User: How can a nanobody grip a site made of exposed strands, loops and a helix edge, where greasy side chains lie among polar groups?

Advisor: It has to cover the nonpolar surface while leaving partners for any polar groups it buries. The target here is a DUF4258 domain-containing protein from Clostridia. All structures and binding changes come from prediction, not measurement.

User: These are the sequences.

Target: MKLRFTAHAEKQLIERKLDKKLVGETVCNPERIIPQGQDVLIYQKVYKETGKEYLLRVAVKLSGDSHVVLTAYKTSKIKKYGGDKS

Starting nanobody: QVQLVESGGGLVQAGGSLRLSCAVSGRINSGYAVGWFRQAPGKEREFVATIRWGGDTALYADSVKGRFTISRDTAKNMVFLQMNSLKIEDTALYYCAVIPAHFFDNSHEDRYYVYWGQGTQVTVSS

The predicted pose of the binder on its target:
Amino acid sequence: MKLRFTAHAEKQLIERKLDKKLVGETVCNPERIIPQGQDVLIYQKVYKETGKEYLLRVAVKLSGDSHVVLTAYKTSKIKKYGGDKS
Amino acid sequence: QVQLVESGGGLVQAGGSLRLSCAVSGRINSGYAVGWFRQAPGKEREFVATIRWGGDTALYADSVKGRFTISRDTAKNMVFLQMNSLKIEDTALYYCAVIPAHFFDNSHEDRYYVYWGQGTQVTVSS
């Protein structure tokens, strides 16, 4: 899978100290994908870091064979985004 | 927003044929594939077939290979399921659904599908 990042996404990953490798893993093997309209999908997966769980949410634009990461962030509000609903 | 509307379900005798249609409202592109699932009463939803929107590569569940054919018409924004040699066990509610194409080889996993239709009933009688 070919995954590209916008300049904005690159900057946000640095500012938020998010590992590109982990973002890629979330897109390749998500627990849930939520549509956001206009060809944007949110790929999400729960990760554990030093005994604490967080939800990594990655916004991806699909255009043909192109997968472009627009933004990514992590949150502890797992239930808010369907962490207990499949 | 993408909406999916299935049609073409009905009552058919075993050994007969039926053609299902899925009208796709909104835009999808070659980054997606469209598939069919079915669910019989008291059973889990199961994969039937999926076709790439960009091209015509298809995957089928073993239980329907050789009897069912999936096709698509990108100009009309439609996907079809031709069902031949129908069996009583094919009785189910049939759903159209959309999956990101990079999960095409995982089309049997319903968790990767991002849009679902409401379904059309197929009833096969002896």
């Amino acid at each position: 899978m070919k995954l590209r990042f916008t300049a904005h996404a690159e900057k946000q990953l640095i500012e938020r100290k998010l590992d590109k490798k982990l973002v890629g893993e979330t897109v390749c093997n998500p627990e849930r994908i939520i549509p956001q309209g206009q060809d944007v999908l949110i790929y999400q997966k729960v990760y554990k870091e030093t005994g604490k769980e967080y939800l990594l949410r990655v916004a991806v634009k699909l255009s043909g064979d192109s997968h472009v990461v627009l933004t990514a962030y992590k949150t502890s509000k797992i239930k808010k985004y369907g962490g207990d609903k499949s | 927003q993408v909406q999916l509307v299935e049609s073409g379900g009905g009552l058919v005798q075993a050994g007969g044929s039926l053609r299902l249609s899925c009208a796709v409202s909104g835009r999808i592109n070659s980054g997606y594939a469209v598939g069919w699932f079915r669910q019989a009463p008291g059973k889990e939803r199961e994969f039937v077939a999926t076709i790439r929107w960009g091209g015509d590569t298809a995957l089928y569940a073993d239980s329907v290979k050789g009897r069912f054919t999936i096709s698509r018409d990108t100009a009309k924004n439609m996907v079809f399921l031709q069902m031949n040699s129908l069996k009583i066990e094919d009785t189910a509610l049939y759903y159209c659904a959309v999956i990101p194409a990079h999960f095409f080889d995982n089309s049997h996993e319903d968790r990767y599908y991002v849009y679902w239709g409401q379904g059309t009933q197929v009833t096969v009688s002896s």

Where do they meet?

Advisor: Numbering runs sequentially along each chain, not by an antibody scheme. The binder's CDR3 loop covers target P30, I33, P35, L41 and Y43, and CDR1 reaches target L62. Each variant is compared with the reference, the best design so far.

User: Are H to P at position 102, F to S at 103 and S to P at 107 likely to harm binding?

Advisor: Yes, harm is predicted. In CDR3, H102 hydrogen-bonds to target Y43, which proline cannot do. F103 lies against target C28, P30, I33 and Y43, whereas serine makes only a backbone hydrogen bond to C28. Position 107 has no lasting contact either way. The binder shifts, and its new contacts apparently fail to compensate.

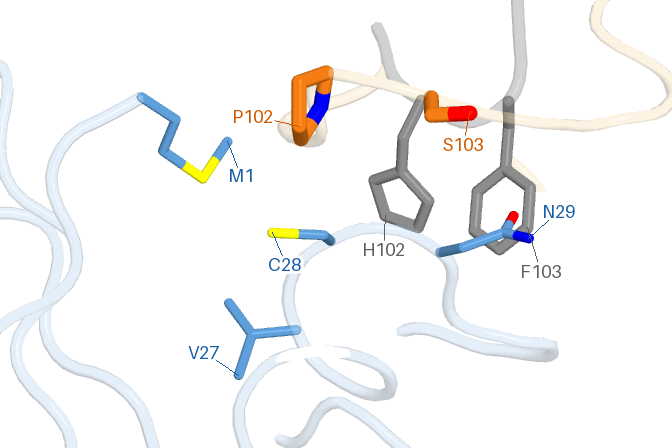
F to S at 103 and H to P at 102 near target M1, V27 and C28, with the old binder overlaid on the new pose, old side chains gray, new ones orange and target residues blue. The close-ups each come from a single predicted structure, whose polar contacts are dashed; some don't hold up in repeat predictions, and the text doesn't count them.

User: Should Y to N at position 32, F to L at 103 and V to W at 114 increase affinity?

Advisor: No, a large decrease is expected. Binder Y32 rests on target L62, and V114 on target I33 and L41. Tryptophan may crowd that patch, but the variant has no reliable placement, so the cause is uncertain.

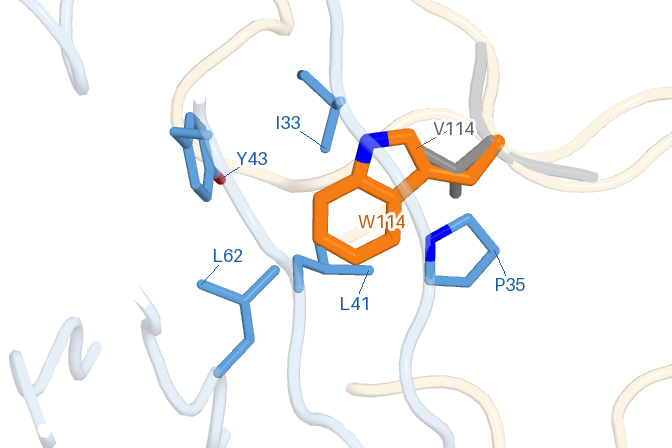
V to W at 114, overlaid on the earlier pose near target I33, P35 and L41.

User: How do G to A at position 31 and D to Y at 105 look for binding?

Advisor: Promising: predicted binding improves, and this becomes the reference. In CDR1, G31 only grazes target L62 and G64, while alanine's methyl group settles against both. Position 105 makes no lasting contact before or after. Closer packing is a plausible explanation, though neither substitution is tested alone.

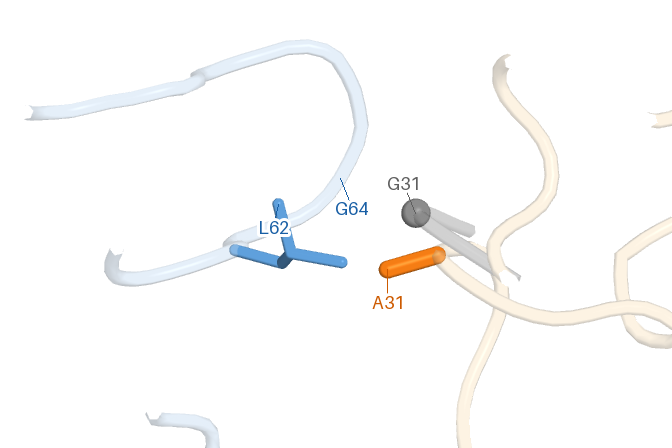
G to A at 31 beside target L62 and G64.

User: How do G to S at position 55 and S to A at 107 alter recognition?

Advisor: Predicted recognition is about the same, so neither is kept. These CDR2 and CDR3 positions stay clear of the target in both designs.

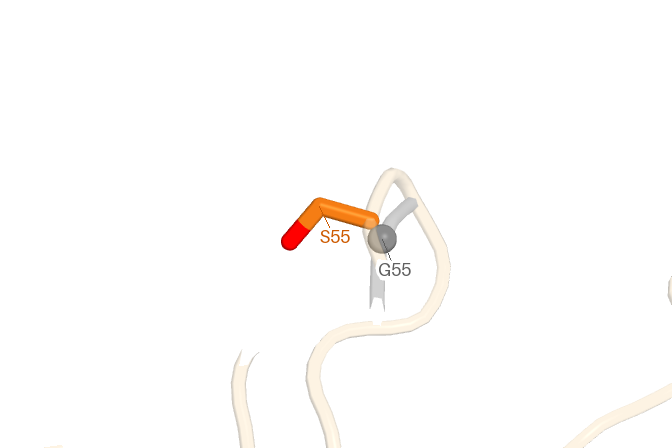
G to S at 55, with no target residue close enough to draw.

User: Does the variant with R to Y at position 111, Y to W at 112 and Y to L at 115 show enhanced affinity?

Advisor: No, predicted affinity is greatly diminished. In the reference, binder R111 and Y112 hydrogen-bond to target N29, while Y112 and Y115 lean on target P30 and P35, respectively. Disturbing this whole stretch may cost too much, though no dependable pose emerges to show how.

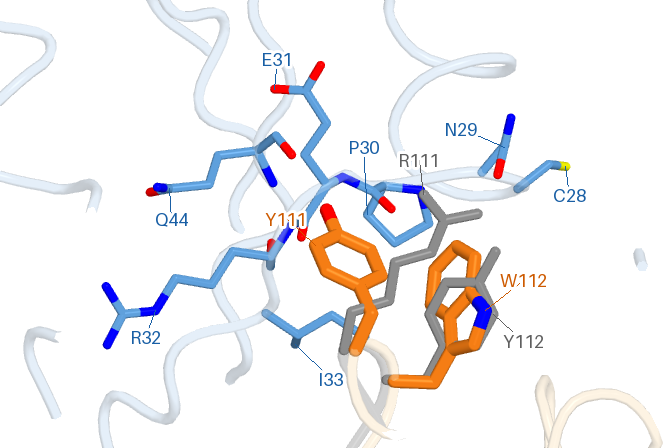
R to Y at 111 and Y to W at 112, overlaid on the earlier pose near target N29 and P30.

User: Are Y to D at position 32 and F to Y at 103 likely to be harmful?

Advisor: Yes, probably very harmful. The docking becomes uncertain. Aspartate would put a charge beside target L62, and tyrosine a hydroxyl into the largely nonpolar patch under binder F103; either could be costly.

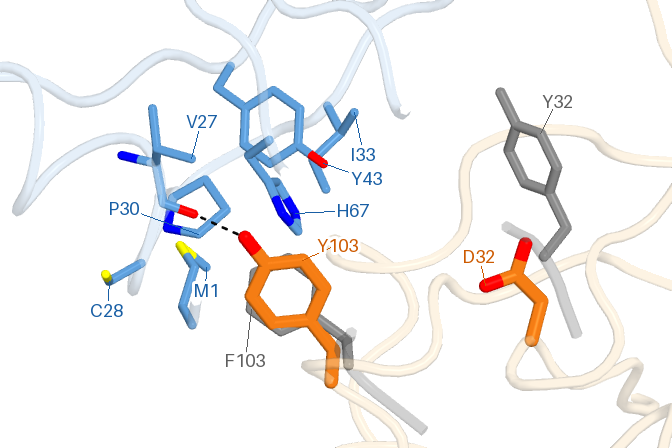
F to Y at 103 and Y to D at 32, with target C28, P30, I33 and Y43.

User: Are Y to H at position 32 and P to F at 100 expected to raise affinity?

Advisor: No, a steep drop is expected, without a trustworthy pose. Binder P100 fits against target L41 and L62. Phenylalanine is bulkier and frees the backbone, while histidine offers L62 a smaller, more polar ring than Y32 does.

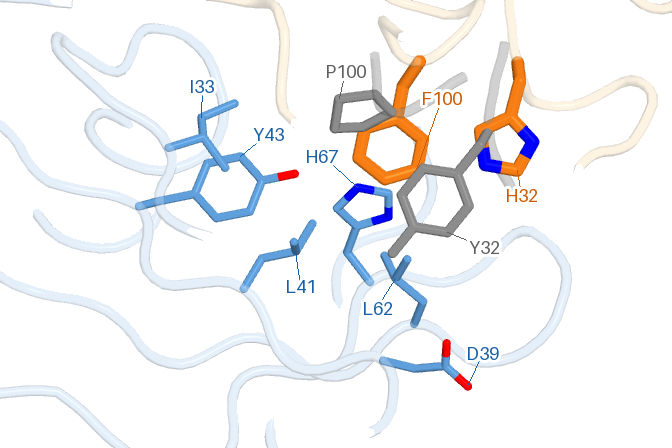
P to F at 100 and Y to H at 32 near target L41 and L62.

User: How do A to H at position 31, F to Y at 103 and V to W at 114 look?

Advisor: Very poor: predicted binding deteriorates sharply. All three enlarge side chains that already touch the target, so crowding is plausible, but the new contacts cannot be read reliably.

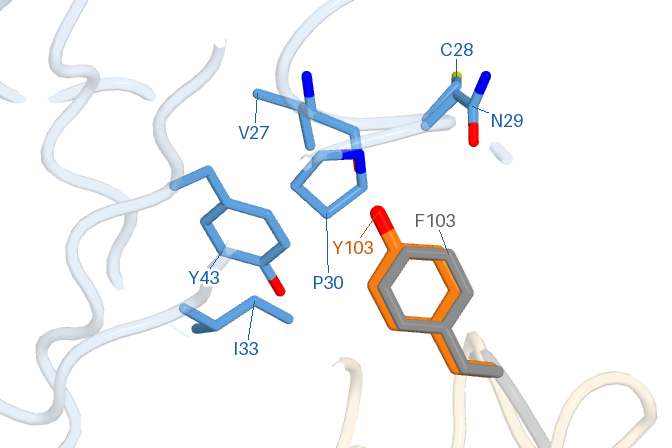
F to Y at 103, overlaid on the earlier pose near target C28, P30 and Y43.

User: How do P to L at position 100 and Y to F at 112 affect recognition?

Advisor: It worsens greatly in the prediction. Leucine still reaches target L41 and L62, and phenylalanine still covers target P30, but without the hydroxyl the bond to target N29 disappears. Binder H102 also loses its bond to target Y43, and CDR1 loses some packing. Nonpolar contact alone seems insufficient.

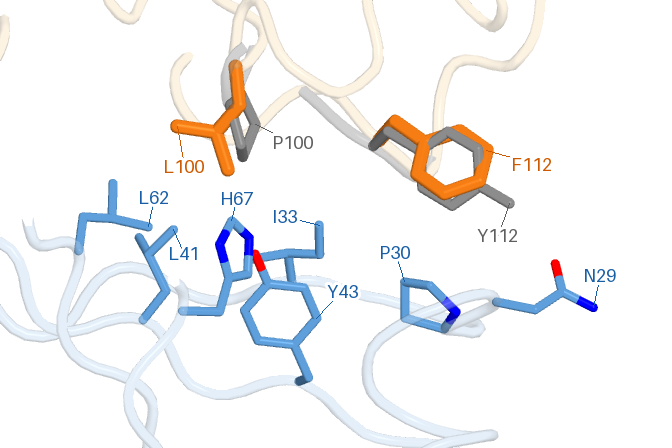
P to L at 100 and Y to F at 112, with target N29, P30, L41 and L62.

User: Do R to Q at position 111, Y to W at 112 and Y to N at 115 enhance affinity?

Advisor: No, modelled affinity is much diminished. Tryptophan spreads over target P30, E31 and I33, but both hydrogen bonds to target N29 vanish, and asparagine hardly reaches target P35. Binder F103 also loses part of its packing. A new salt bridge from binder R27 to target D39 does not rescue the variant.

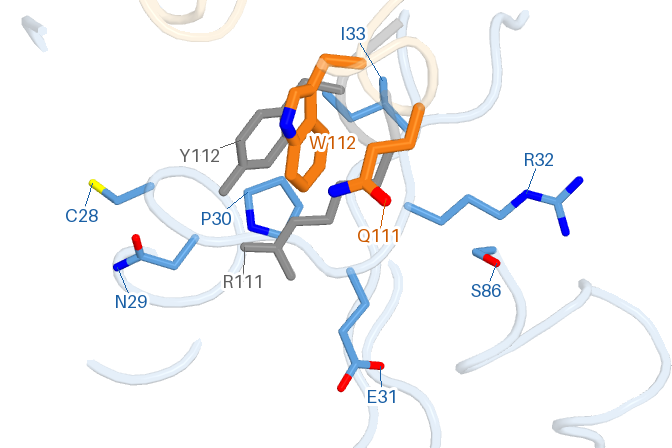
Y to W at 112 and R to Q at 111 near target N29, P30, E31 and I33.

User: Are H to Y at position 102 and Y to L at 115 likely to hurt binding?

Advisor: Yes, they probably hurt. Tyrosine retains histidine's contacts with target M1 and H67 but loses the packing and hydrogen bond with target Y43. Leucine no longer holds target P35, perhaps because proline favors a flat aromatic face.

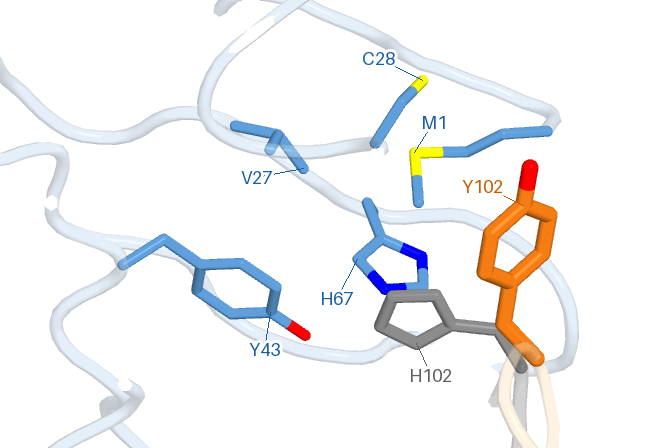
H to Y at 102 near target M1, Y43 and H67.

User: Should A to V at position 31, F to Y at 103 and R to N at 111 increase affinity?

Advisor: No, a large loss is expected, and the placement is unresolved. Valine adds bulk near target L62, and asparagine may fall short of target N29. Tyrosine at 103 recurs in poor variants, but never alone.

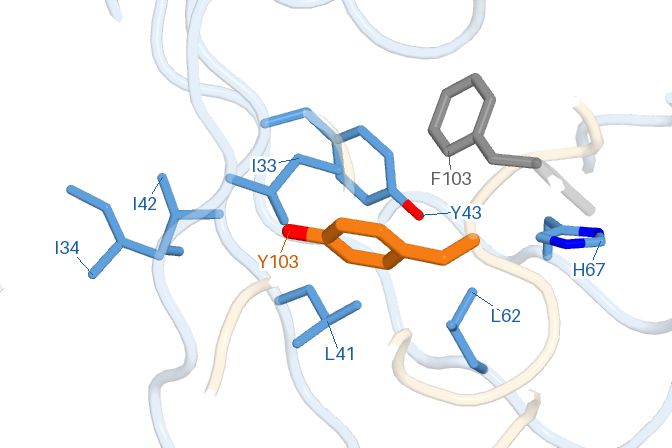
F to Y at 103, overlaid on the earlier pose near target I33, L41 and Y43.

User: How do N to D at position 29, S to V at 30 and Y to L at 115 look?

Advisor: Very poor, with much weaker predicted binding and no settled pose. Binder N29 and S30 only brush target D39 and G64. Aspartate might repel D39, and leucine removes the ring that covers target P35.

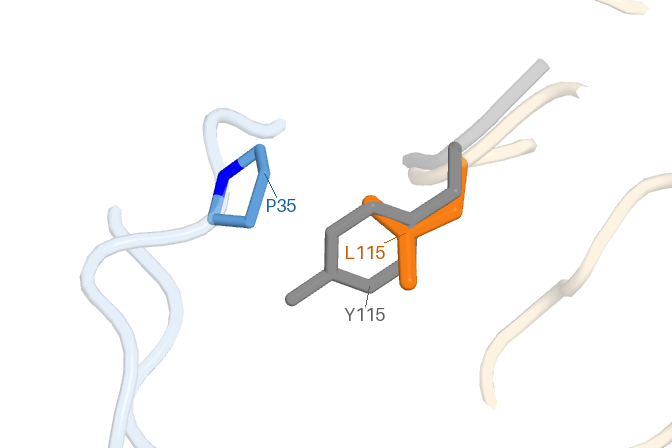
Y to L at 115 beside target P35.

User: What do N to G at position 29, H to Q at 102 and R to E at 111 do to recognition?

Advisor: Predicted recognition worsens severely, leaving the geometry unclear. Glycine may loosen CDR1, glutamine lacks the ring that meets target Y43, and glutamate reverses the charge near target N29 and the acidic E31.

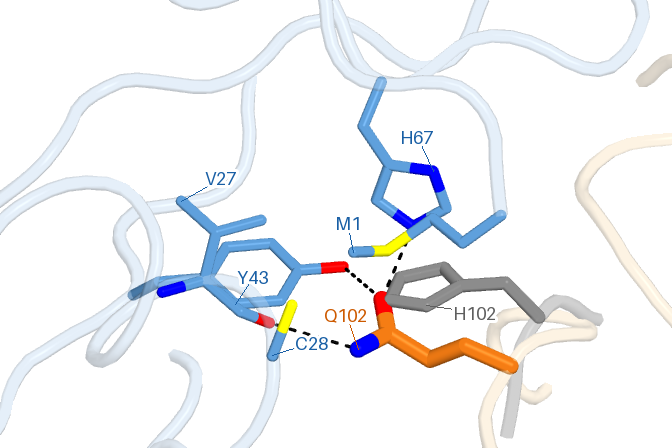
H to Q at 102 near target M1, Y43 and H67.

User: Do Y to I at position 112 and Y to F at 115 enhance affinity?

Advisor: No, computed affinity is diminished. Isoleucine touches target I33 but gives up target N29 and P30. Phenylalanine preserves the contact with target P35, which makes position 112 the likelier cause.

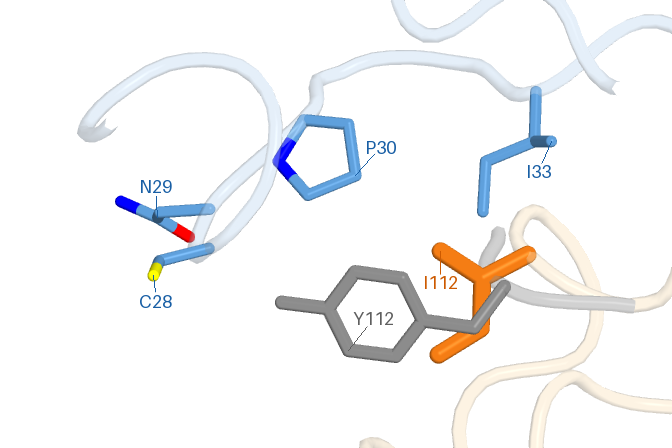
Y to I at 112 near target N29, P30 and I33.

User: Are S to F at position 30, P to D at 100 and F to I at 103 likely to be harmful?

Advisor: Yes, severe harm is predicted, with no credible docking. Aspartate would face the nonpolar target L41 and L62, a likely penalty. The added bulk at 30 and branching at 103 cannot be judged separately.

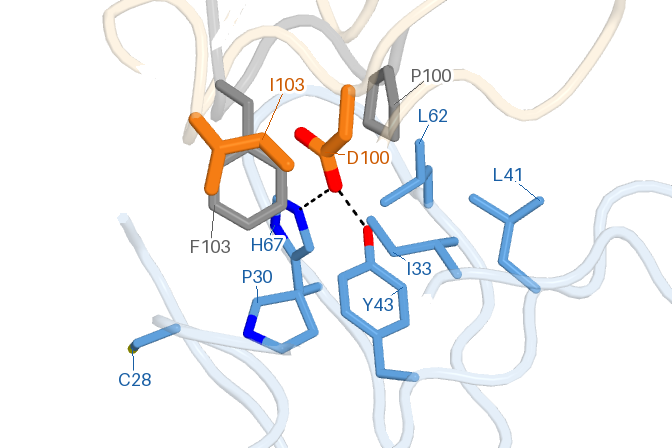
F to I at 103 and P to D at 100, with target P30, I33, L41 and L62.

User: Are A to S at position 31, F to L at 103 and S to A at 107 expected to increase affinity?

Advisor: Yes, an increase is expected, and this becomes the reference. Serine keeps alanine's contact with target L62 and hydrogen-bonds to the backbone of target G64. Leucine retains only target P30 from phenylalanine's contacts, but binder P100 gains target I33 and binder H102 gains target V27, perhaps because the loop settles closer. Position 107 still sits clear. Credit cannot be divided, but leucine at 103 is evidently tolerated here, despite appearing in an earlier poor variant.

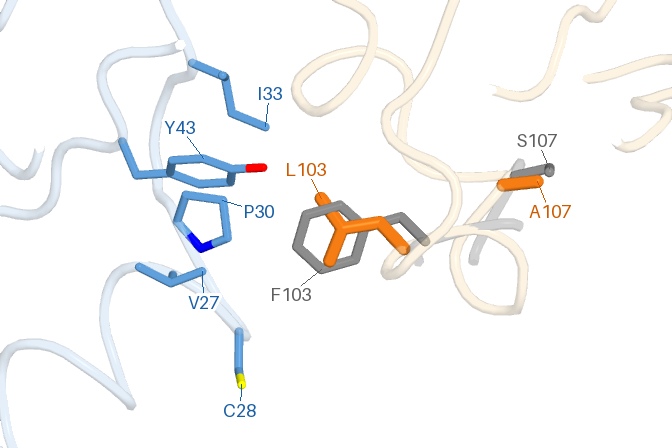
F to L at 103 and S to A at 107, with target V27, P30, I33 and Y43.

User: How do P to Q at position 100, L to N at 103 and Y to W at 112 look?

Advisor: Very poor: predicted binding falls steeply, and no pose is convincing. Two polar amides replace side chains covering target P30, I33 and L41, and tryptophan removes the hydroxyl available to target N29.

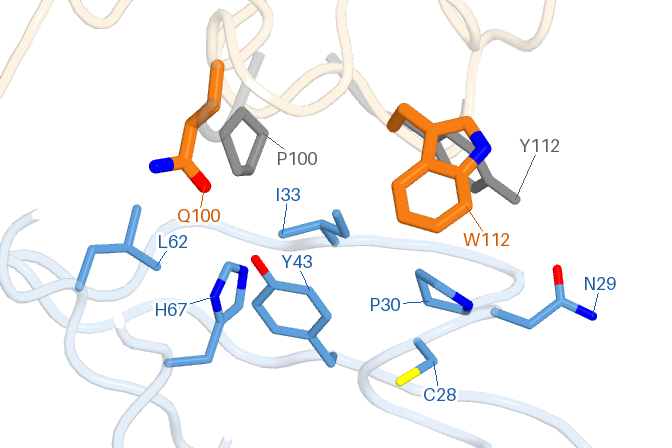
P to Q at 100 and Y to W at 112 near target N29, P30 and I33.

User: Which design is best overall?

Advisor: The one carrying S31, L103, Y105 and A107. It has a confidently modelled interface and far better predicted binding than the start.

Final design: QVQLVESGGGLVQAGGSLRLSCAVSGRINSSYAVGWFRQAPGKEREFVATIRWGGDTALYADSVKGRFTISRDTAKNMVFLQMNSLKIEDTALYYCAVIPAHLFYNAHEDRYYVYWGQGTQVTVSS

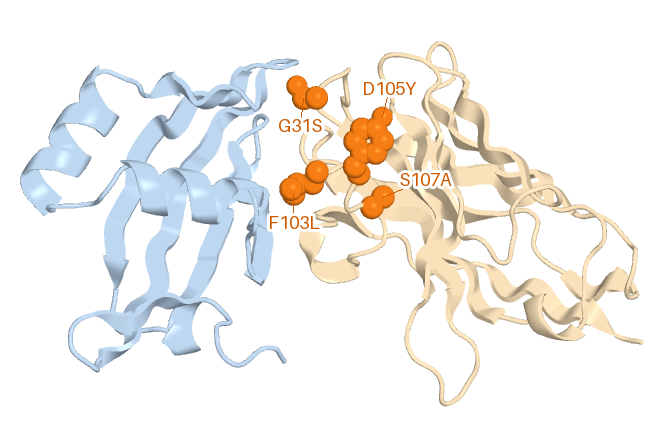
The final complex, with the target pale blue, the binder pale orange and side chains that differ from the start as orange spheres.

User: What does this target want from a binder?

Advisor: The predictions favor compact nonpolar packing with a few well-placed hydrogen bonds. Binder P100 and V114 cover target I33 and L41, leucine or phenylalanine at 103 meets target P30, and aromatic rings at 32 and 115 rest on target L62 and P35. The polar anchors are binder H102 to target Y43, binder Y112 to target N29, and a small serine at 31 to the backbone of target G64.

They disfavor extra bulk at 31, 100 and 114, charges or amides against the nonpolar patch, and loss of the H102 or Y112 hydrogen bonds. Because the substitutions come in groups, these preferences for individual positions remain inferences.